The starting design was a nanobody with all three CDR loops resting on a mostly helical surface of its target, a DUF86 domain-containing protein from Anaerolineae. All structures and outcomes here were computed from predicted interfaces, not measured.

Target sequence: MRSEAQYLIDMVEAADAVARFLDGIERDAFLQDELRQSAVIQKIGVIGEAAGKISPELRGRYPDVSWSKIVGMRNLLVHGYFSIKETIVWTTATQSVPQLRTRISKILVQEFGIKL

Starting nanobody: QVQLVETGGGLVQAGGSLRLSCATSGFTFDLDIHGWYRQAPGKERELVASILPFGAIAYADSVKGRFTISRDNAKNTISLEMNSLKPDDTAVYYCNIERITRGGKDNWGQGTQVTVSS

Numbering runs sequentially along each chain, without an antibody scheme. In CDR1, Leu31 lay against target Lys69, Gly72 and Met73. In CDR2, Phe54 met a hydrophobic patch including target Ile70, Met73 and Leu100. CDR3 made backbone hydrogen bonds to target Ser83 and Lys85, with salt bridges from Glu98 and Asp106 to target Lys85 and from Arg102 to target Glu86.

## Variant 1: Leu52Ile/Glu98Asp/Thr101Arg

Consider Leu52Ile/Glu98Asp/Thr101Arg, which left predicted binding about where it started. The shorter Asp98 kept the salt bridge to target Lys85 but no longer reached Ile88. Ile52 added contact with target Ser96, and Arg101 touched target Phe82 instead of Leu76. The starting design stayed.

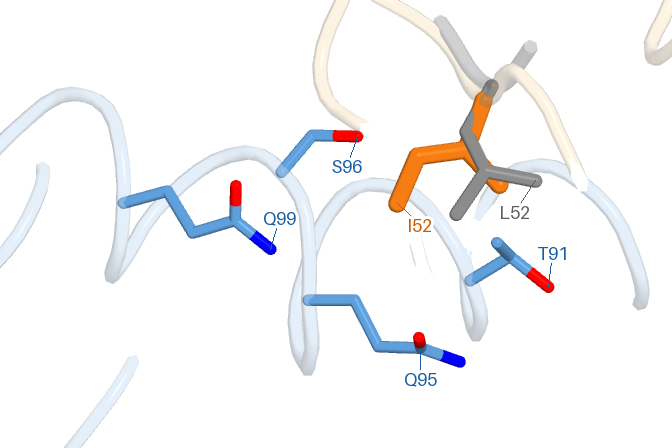
Leu52Ile near target Thr91, Gln95 and Ser96, with the old side chain gray, the new one orange and target residues blue. Each close-up shows one of several predicted models, with close polar atoms joined by dashes; the text goes by what most predictions agree on, which may be fewer bonds.

## Variant 2: Gly55Asp/Ile100Leu

Following Gly55Asp/Ile100Leu, the nanobody was predicted to bind more strongly. Gly55 had only grazed the target, whereas Asp55 hydrogen-bonded to target Ser66 and formed a salt bridge with Lys69. Binder Leu100 kept the backbone bond to target Lys85 but lost Leu76. The new charge pair seems the likelier contributor, though neither change was tested alone. Both were carried forward.

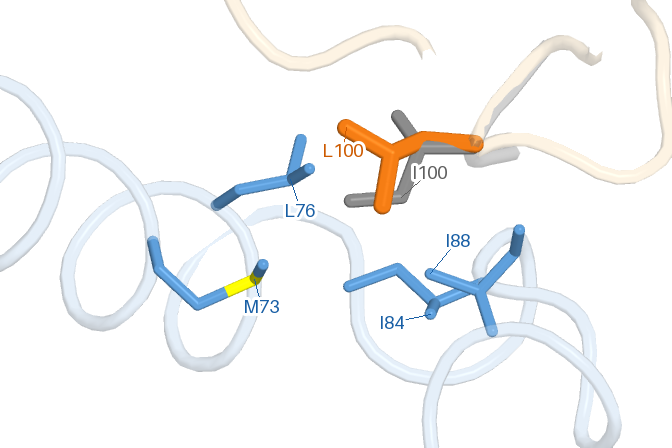
Ile100Leu beside target Met73, Leu76, Ile84 and Ile88.

## Variant 3: Ile33Val/Thr101Asp

The thing to know about Ile33Val/Thr101Asp is that it left the modelled interaction essentially alone. The smaller Val33 still reached target Ile88, while Asp101 traded target Ser83 for Phe82 without finding a charged partner. The pair was set aside.

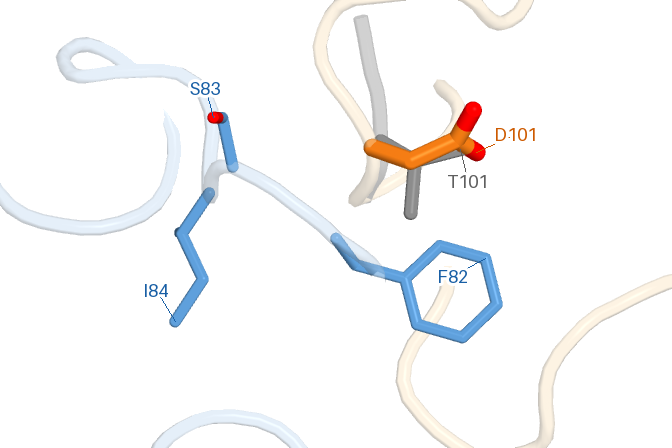
Thr101Asp beside target Phe82, Ser83 and Ile84.

## Variant 4: Ala56Leu/Glu98Trp/Leu100Asp

When Ala56Leu/Glu98Trp/Leu100Asp was introduced, the predicted complex was far weaker, and the variant was dropped. It could not be placed reliably, so only the old contacts offer clues. Binder Leu100 had touched target Met73 and Ile88, greasy surroundings that probably suit a carboxylate poorly. Added bulk beside target Ser96 (position 56) or Ile88 (position 98) may also have hurt.

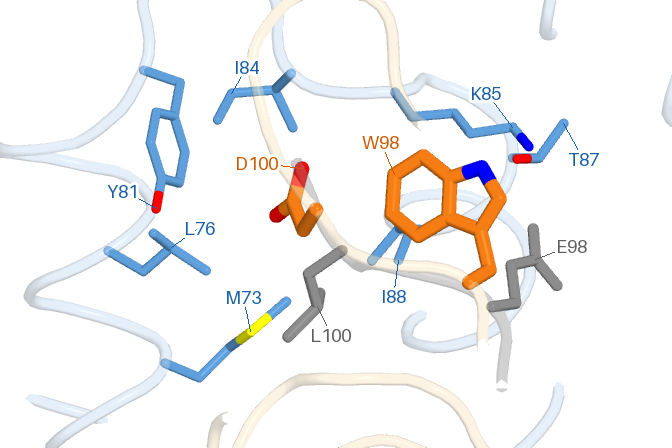
Leu100Asp and Glu98Trp with target Met73, Lys85, Thr87 and Ile88.

## Variant 5: Asp30Lys/Glu98Arg

After Asp30Lys/Glu98Arg, the binder showed a large loss in predicted affinity relative to the best design so far. No dependable binding arrangement emerged. Asp30 had touched target Lys69 and Glu98 sat near target Lys85, so both reversals plausibly brought like charges together. Neither was kept.

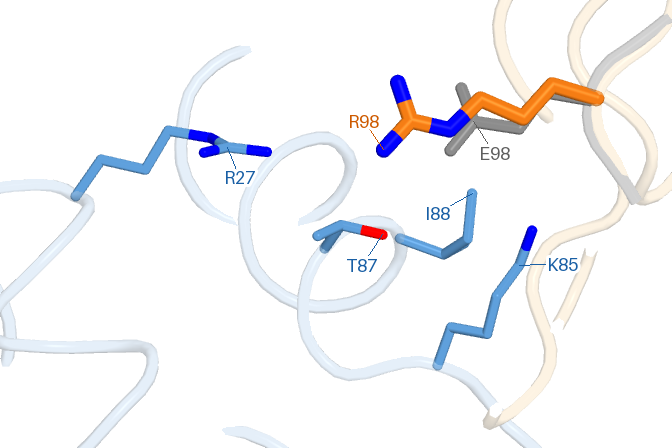
Glu98Arg, laid onto the earlier design's pose, with target Arg27, Lys85, Thr87 and Ile88.

## Variant 6: Leu52Phe/Leu100Ala

Here's my read on Leu52Phe/Leu100Ala: probably no real difference in predicted affinity. Phe52 touched target Thr91 and Gln95, as leucine had. Ala100 lost target Met73 but retained Ile88 and the backbone bond to Lys85. New CDR1 contacts with target Phe82 and Ile84 may have compensated. The best design so far stood.

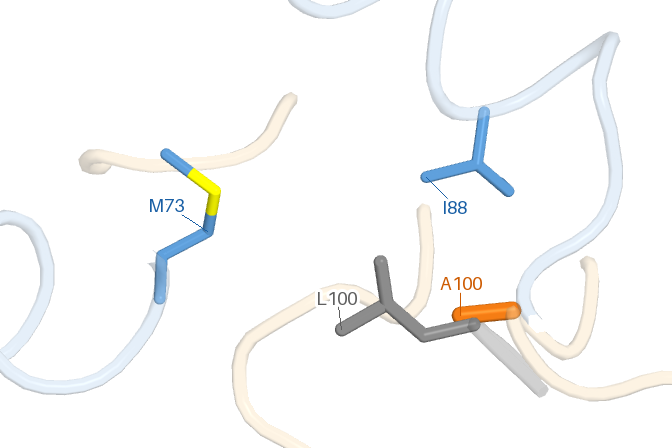
Leu100Ala beside target Met73 and Ile88.

## Variant 7: Ala56Asn/Glu98Tyr/Asp106Tyr

Consider Ala56Asn/Glu98Tyr/Asp106Tyr, which greatly worsened predicted binding and was discarded. Its placement was too uncertain to read contacts from. Both acids near target Lys85 became bulky neutral rings, making the Asp106 salt bridge impossible. That is a plausible cause, although Asn56 could have shared the blame.

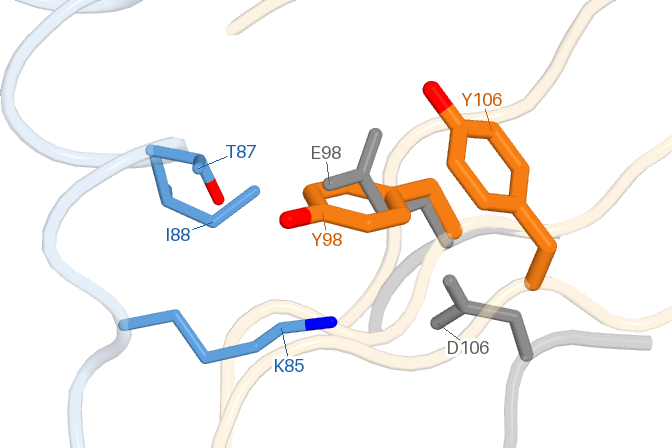
Glu98Tyr and Asp106Tyr, laid onto the earlier design's pose, with target Lys85, Thr87 and Ile88.

## Variant 8: Leu31Tyr/Ile33Val/Pro53Val

Following Leu31Tyr/Ile33Val/Pro53Val, computed binding was stronger, and all three changes were kept. Tyr31 preserved leucine's contacts with target Lys69 and Met73, reached Leu76, and hydrogen-bonded to the backbone of the first two. A ring tipped with a hydroxyl can pack and bond at once, which may explain the gain. Val33 and Val53 kept their predecessors' partners, but their share cannot be separated out.

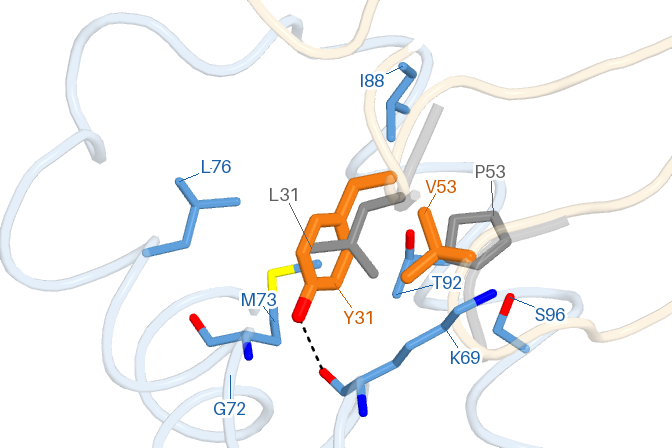
Leu31Tyr and Pro53Val with target Lys69, Met73, Leu76, Thr92 and Ser96.

## Variant 9: Phe54Thr/Ile57Phe

The thing to know about Phe54Thr/Ile57Phe is that it sharply weakened the predicted interaction, leaving no trustworthy model of the complex. Phe54 had covered target Lys69, Ile70 and Met73, a job for which threonine is probably too small and polar. The other change may have disturbed Ile57's backbone bond to target Gln99. Both were dropped.

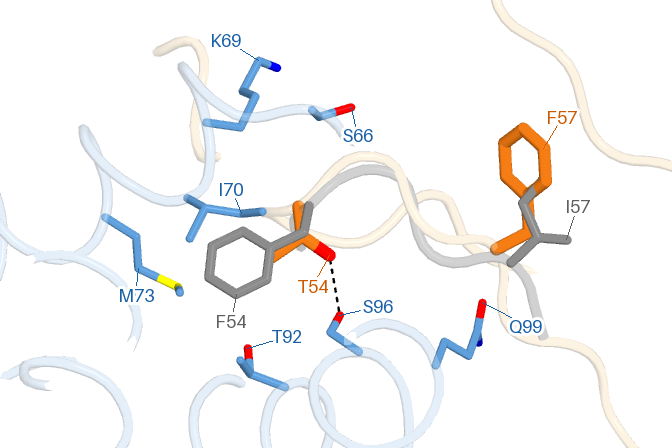
Phe54Thr and Ile57Phe with target Lys69, Ile70, Met73 and Gln99.

## Variant 10: Phe54Leu/Asp106Ser

When Phe54Leu/Asp106Ser was introduced, the modelled complex was weaker. Leu54 still touched target Lys69 and Ile70 but lost Met73 and the backbone bond to Ser66. Ser106 gave up the salt bridge to target Lys85 and found no lasting replacement. Either loss could account for the result, and the pair was rejected.

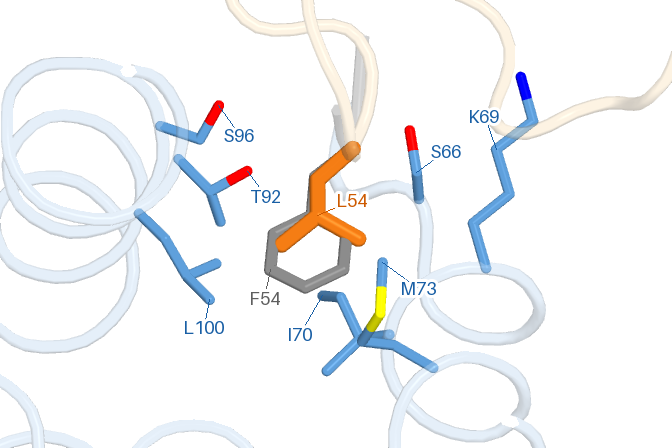
Phe54Leu beside target Ser66, Lys69, Ile70 and Met73.

## Variant 11: Tyr31Gly/Phe54Tyr

After Tyr31Gly/Phe54Tyr, predicted affinity was level with the best design so far, which stayed in place. That is surprising, because Gly31 surrendered nearly all of tyrosine's contacts. Tyr54 held target Ile70 and Met73 and reached the target's Ser96 and Leu100, while Arg99 regained a backbone bond to target Lys85. These gains may have offset the loss.

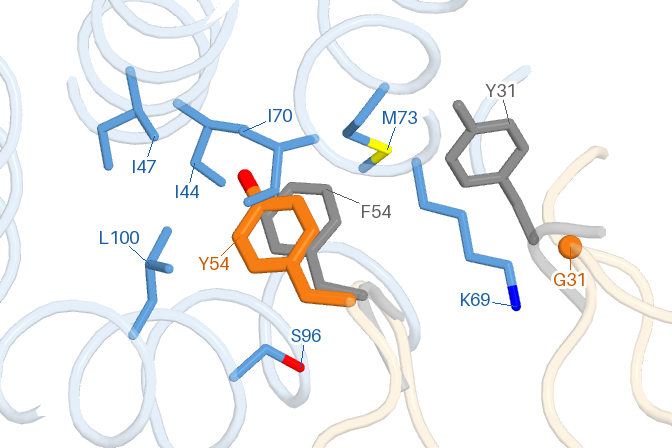
Phe54Tyr and Tyr31Gly with target Lys69, Ile70, Met73, Ser96 and Leu100.

## Variant 12: Glu98Arg/Arg99Leu

Here's my read on Glu98Arg/Arg99Leu: probably a large loss in affinity, going by the prediction. In the best design so far, Glu98 paired with target Lys85, hydrogen-bonded to Thr87 and touched Ile88. Arg98 held on to none of them, whereas Leu99 made a backbone bond to target Lys85. I suspect the charge reversal most. Neither change was kept.

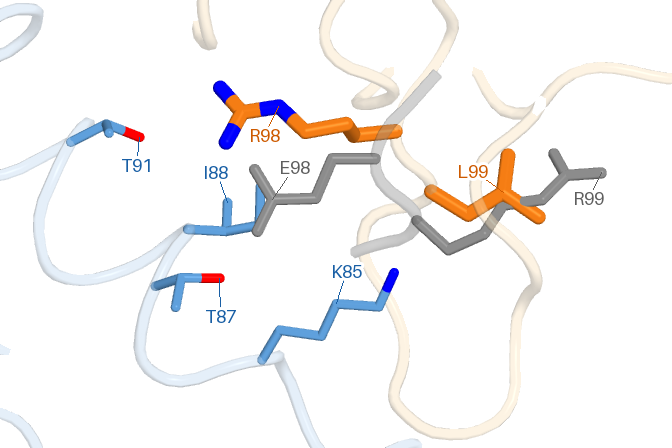
Glu98Arg and Arg99Leu with target Lys85, Thr87, Ile88 and Thr91.

## Variant 13: Tyr31Phe/Ile57Leu

Consider Tyr31Phe/Ile57Leu, which made little difference to predicted binding and was not adopted. Phe31 lost tyrosine's hydrogen bonds but lay against target Lys69, Gly72, Met73 and Leu76. Leu57 preserved the backbone bond to target Gln99. This suggests that the ring at position 31 mattered more than its hydroxyl.

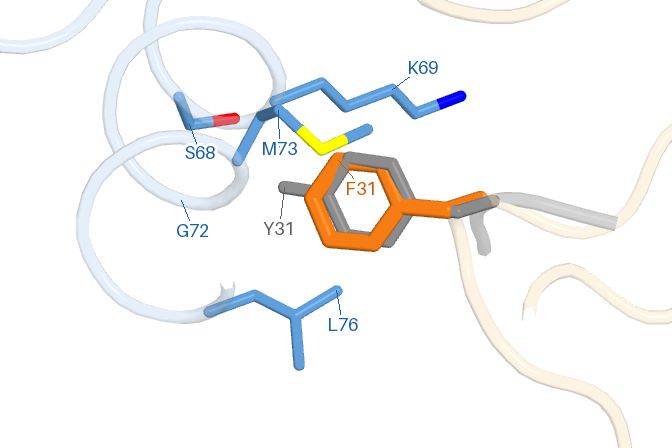
Tyr31Phe beside target Lys69, Gly72, Met73 and Leu76.

## Variant 14: Leu52Pro/Arg102Lys

Following Leu52Pro/Arg102Lys, the nanobody was predicted to bind far more weakly, and the pair was dropped. Lys102 preserved the salt bridge to target Glu86 and the backbone bond to Ser83. Pro52 only brushed target Gln95, where leucine had rested, and neighbouring Val53 lost target Thr92. Proline may have strained CDR2, but the contacts alone don't explain so large a fall.

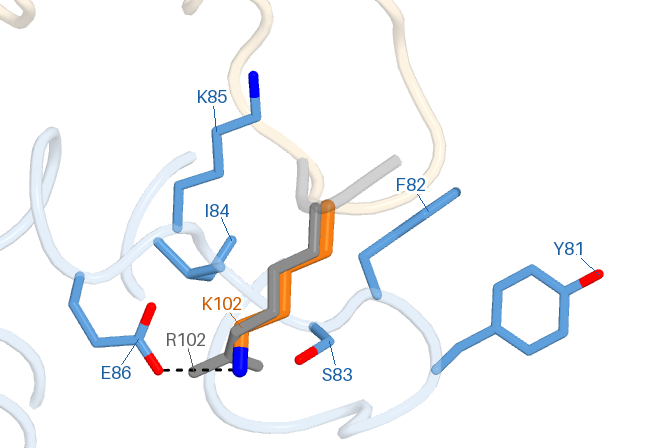
Arg102Lys beside target Ser83, Ile84, Lys85 and Glu86.

## Variant 15: Tyr31Leu/Val53Thr/Glu98His

The thing to know about Tyr31Leu/Val53Thr/Glu98His is that it weakened the computed interaction. Leu31 lost target Leu76 and the bonds to the helix backbone. His98 kept target Thr87 and Ile88 but lacked the salt bridge to Lys85. Thr53 added hydrogen bonds to target Thr92 and Ser96, apparently too little to compensate. The variant was discarded.

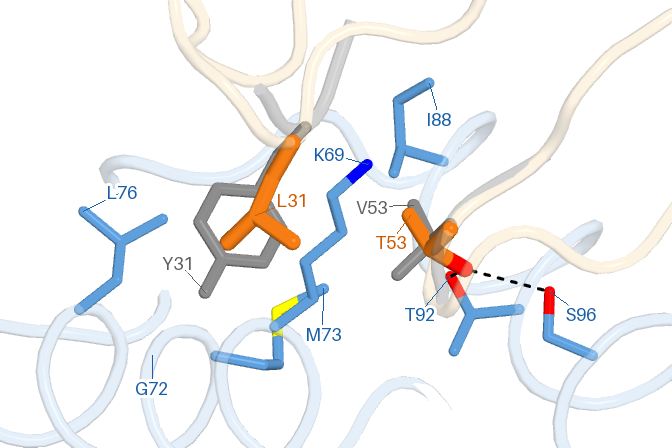
Tyr31Leu and Val53Thr with target Lys69, Met73, Leu76, Thr92 and Ser96.

## Variant 16: Leu100Ile/Gly104Leu

When Leu100Ile/Gly104Leu was introduced, the predicted complex was tighter, and both changes were carried forward. The contacts explain little. Ile100, the original residue, touched target Ile84 and Ile88 just as leucine had, and Leu104 only skimmed target Lys85. Arg99 gained a backbone bond to that lysine, so CDR3 may have settled into a more favorable shape.

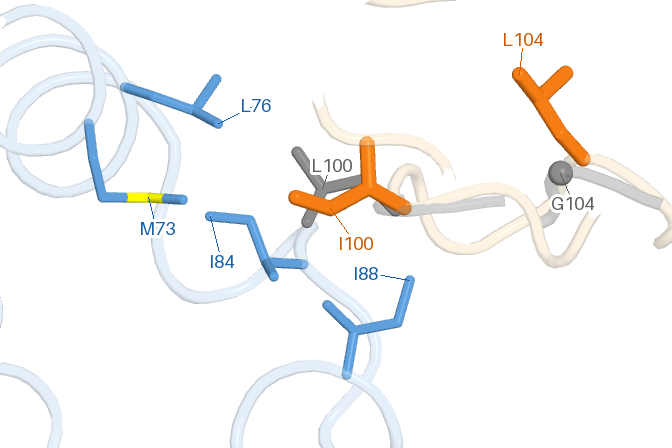
Leu100Ile and Gly104Leu with target Met73, Leu76, Ile84 and Ile88.

## Variant 17: Phe54His/Asp55Gly

After Phe54His/Asp55Gly, expected affinity fell far below that of the best design so far, with no reliable fit to the target. Gly55 removed the carboxylate that had engaged target Ser66 and Lys69, and histidine offered a more polar ring for target Ile70 and Met73. Two adjacent anchors were probably weakened together. Neither change was kept.

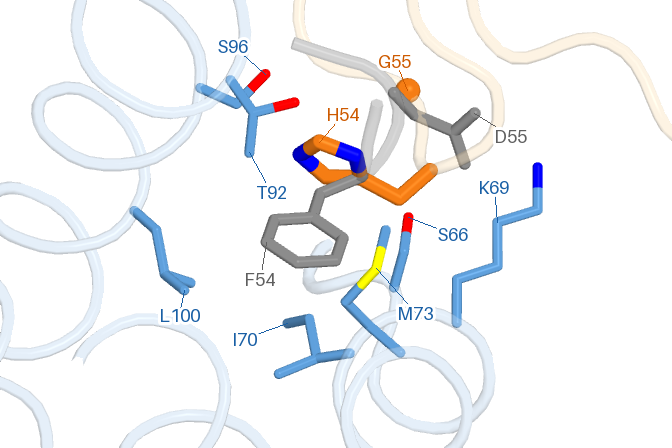
Phe54His and Asp55Gly, laid onto the earlier design's pose, with target Ser66, Lys69, Ile70 and Met73.

## Variant 18: Tyr31Leu/Leu52Ile/Ile57Leu

Here's my read on Tyr31Leu/Leu52Ile/Ile57Leu: a predicted loss in affinity, so it was set aside. Leu31 again gave up target Leu76 and the hydrogen bonds. Ile52 added target Ser96, and Leu57 kept its bond to target Gln99. Both of those changes had appeared in neutral variants, making the missing ring the likeliest cause.

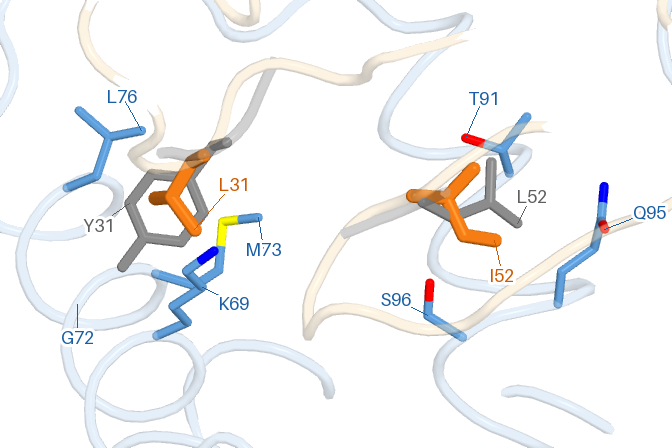
Tyr31Leu and Leu52Ile with target Lys69, Met73, Leu76, Gln95 and Ser96.

## Variant 19: Phe54Ile/Ile100Trp

Consider Phe54Ile/Ile100Trp, which left predicted binding roughly unchanged and was not adopted. Ile54 lost the backbone bond to target Ser66 but kept Lys69, Ile70 and Met73 and reached the target's Ser96 and Leu100. Trp100 lost target Ile88 while retaining Ile84 and the backbone bond to Lys85. Both positions seemed to accept another hydrophobic shape.

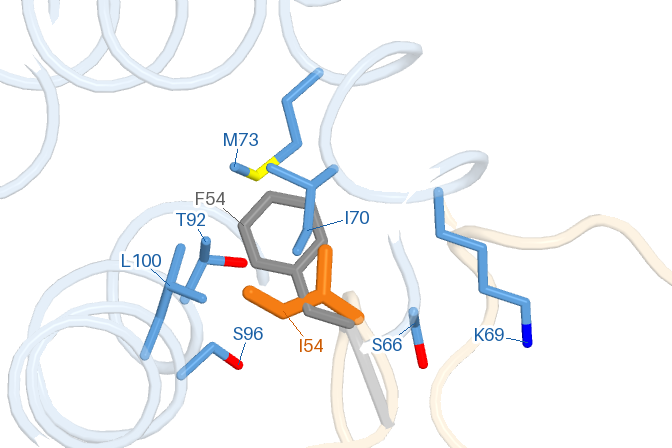
Phe54Ile beside target Lys69, Ile70, Met73, Ser96 and Leu100.

## The best design and what the predictions favor

Variant 16 was the best overall, with a confidently modelled interface and far better predicted binding than the start. Its net changes were Leu31Tyr/Ile33Val/Pro53Val/Gly55Asp/Gly104Leu.

Final nanobody: QVQLVETGGGLVQAGGSLRLSCATSGFTFDYDVHGWYRQAPGKERELVASILVFDAIAYADSVKGRFTISRDNAKNTISLEMNSLKPDDTAVYYCNIERITRGLKDNWGQGTQVTVSS

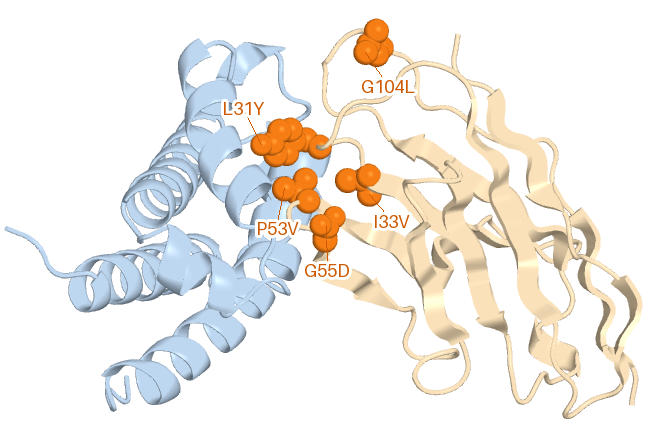
The whole final complex, with the target pale blue, the binder pale orange and side chains that differ from the start as orange spheres.

Every variant combined changes, so preferences at single positions are inferences. Along the target helix carrying Lys69 and Met73, the predictions favor an aromatic ring at binder position 31, although glycine was tolerated alongside Tyr54. They also favor aspartate at 55 and a sizeable, largely hydrophobic residue at 54 that reaches target Met73, as phenylalanine, tyrosine and isoleucine did.

In CDR3, they favor acids at 98 and 106 near target Lys85, and the best design retained Arg102 opposite target Glu86. Binder position 100 supplied a backbone bond and accepted nonpolar side chains from alanine to tryptophan. The changes to avoid are those that accompanied predicted losses: removing the acids near the target's lysines or making them positive, threonine or histidine at 54, aspartate at 100, and probably proline at 52.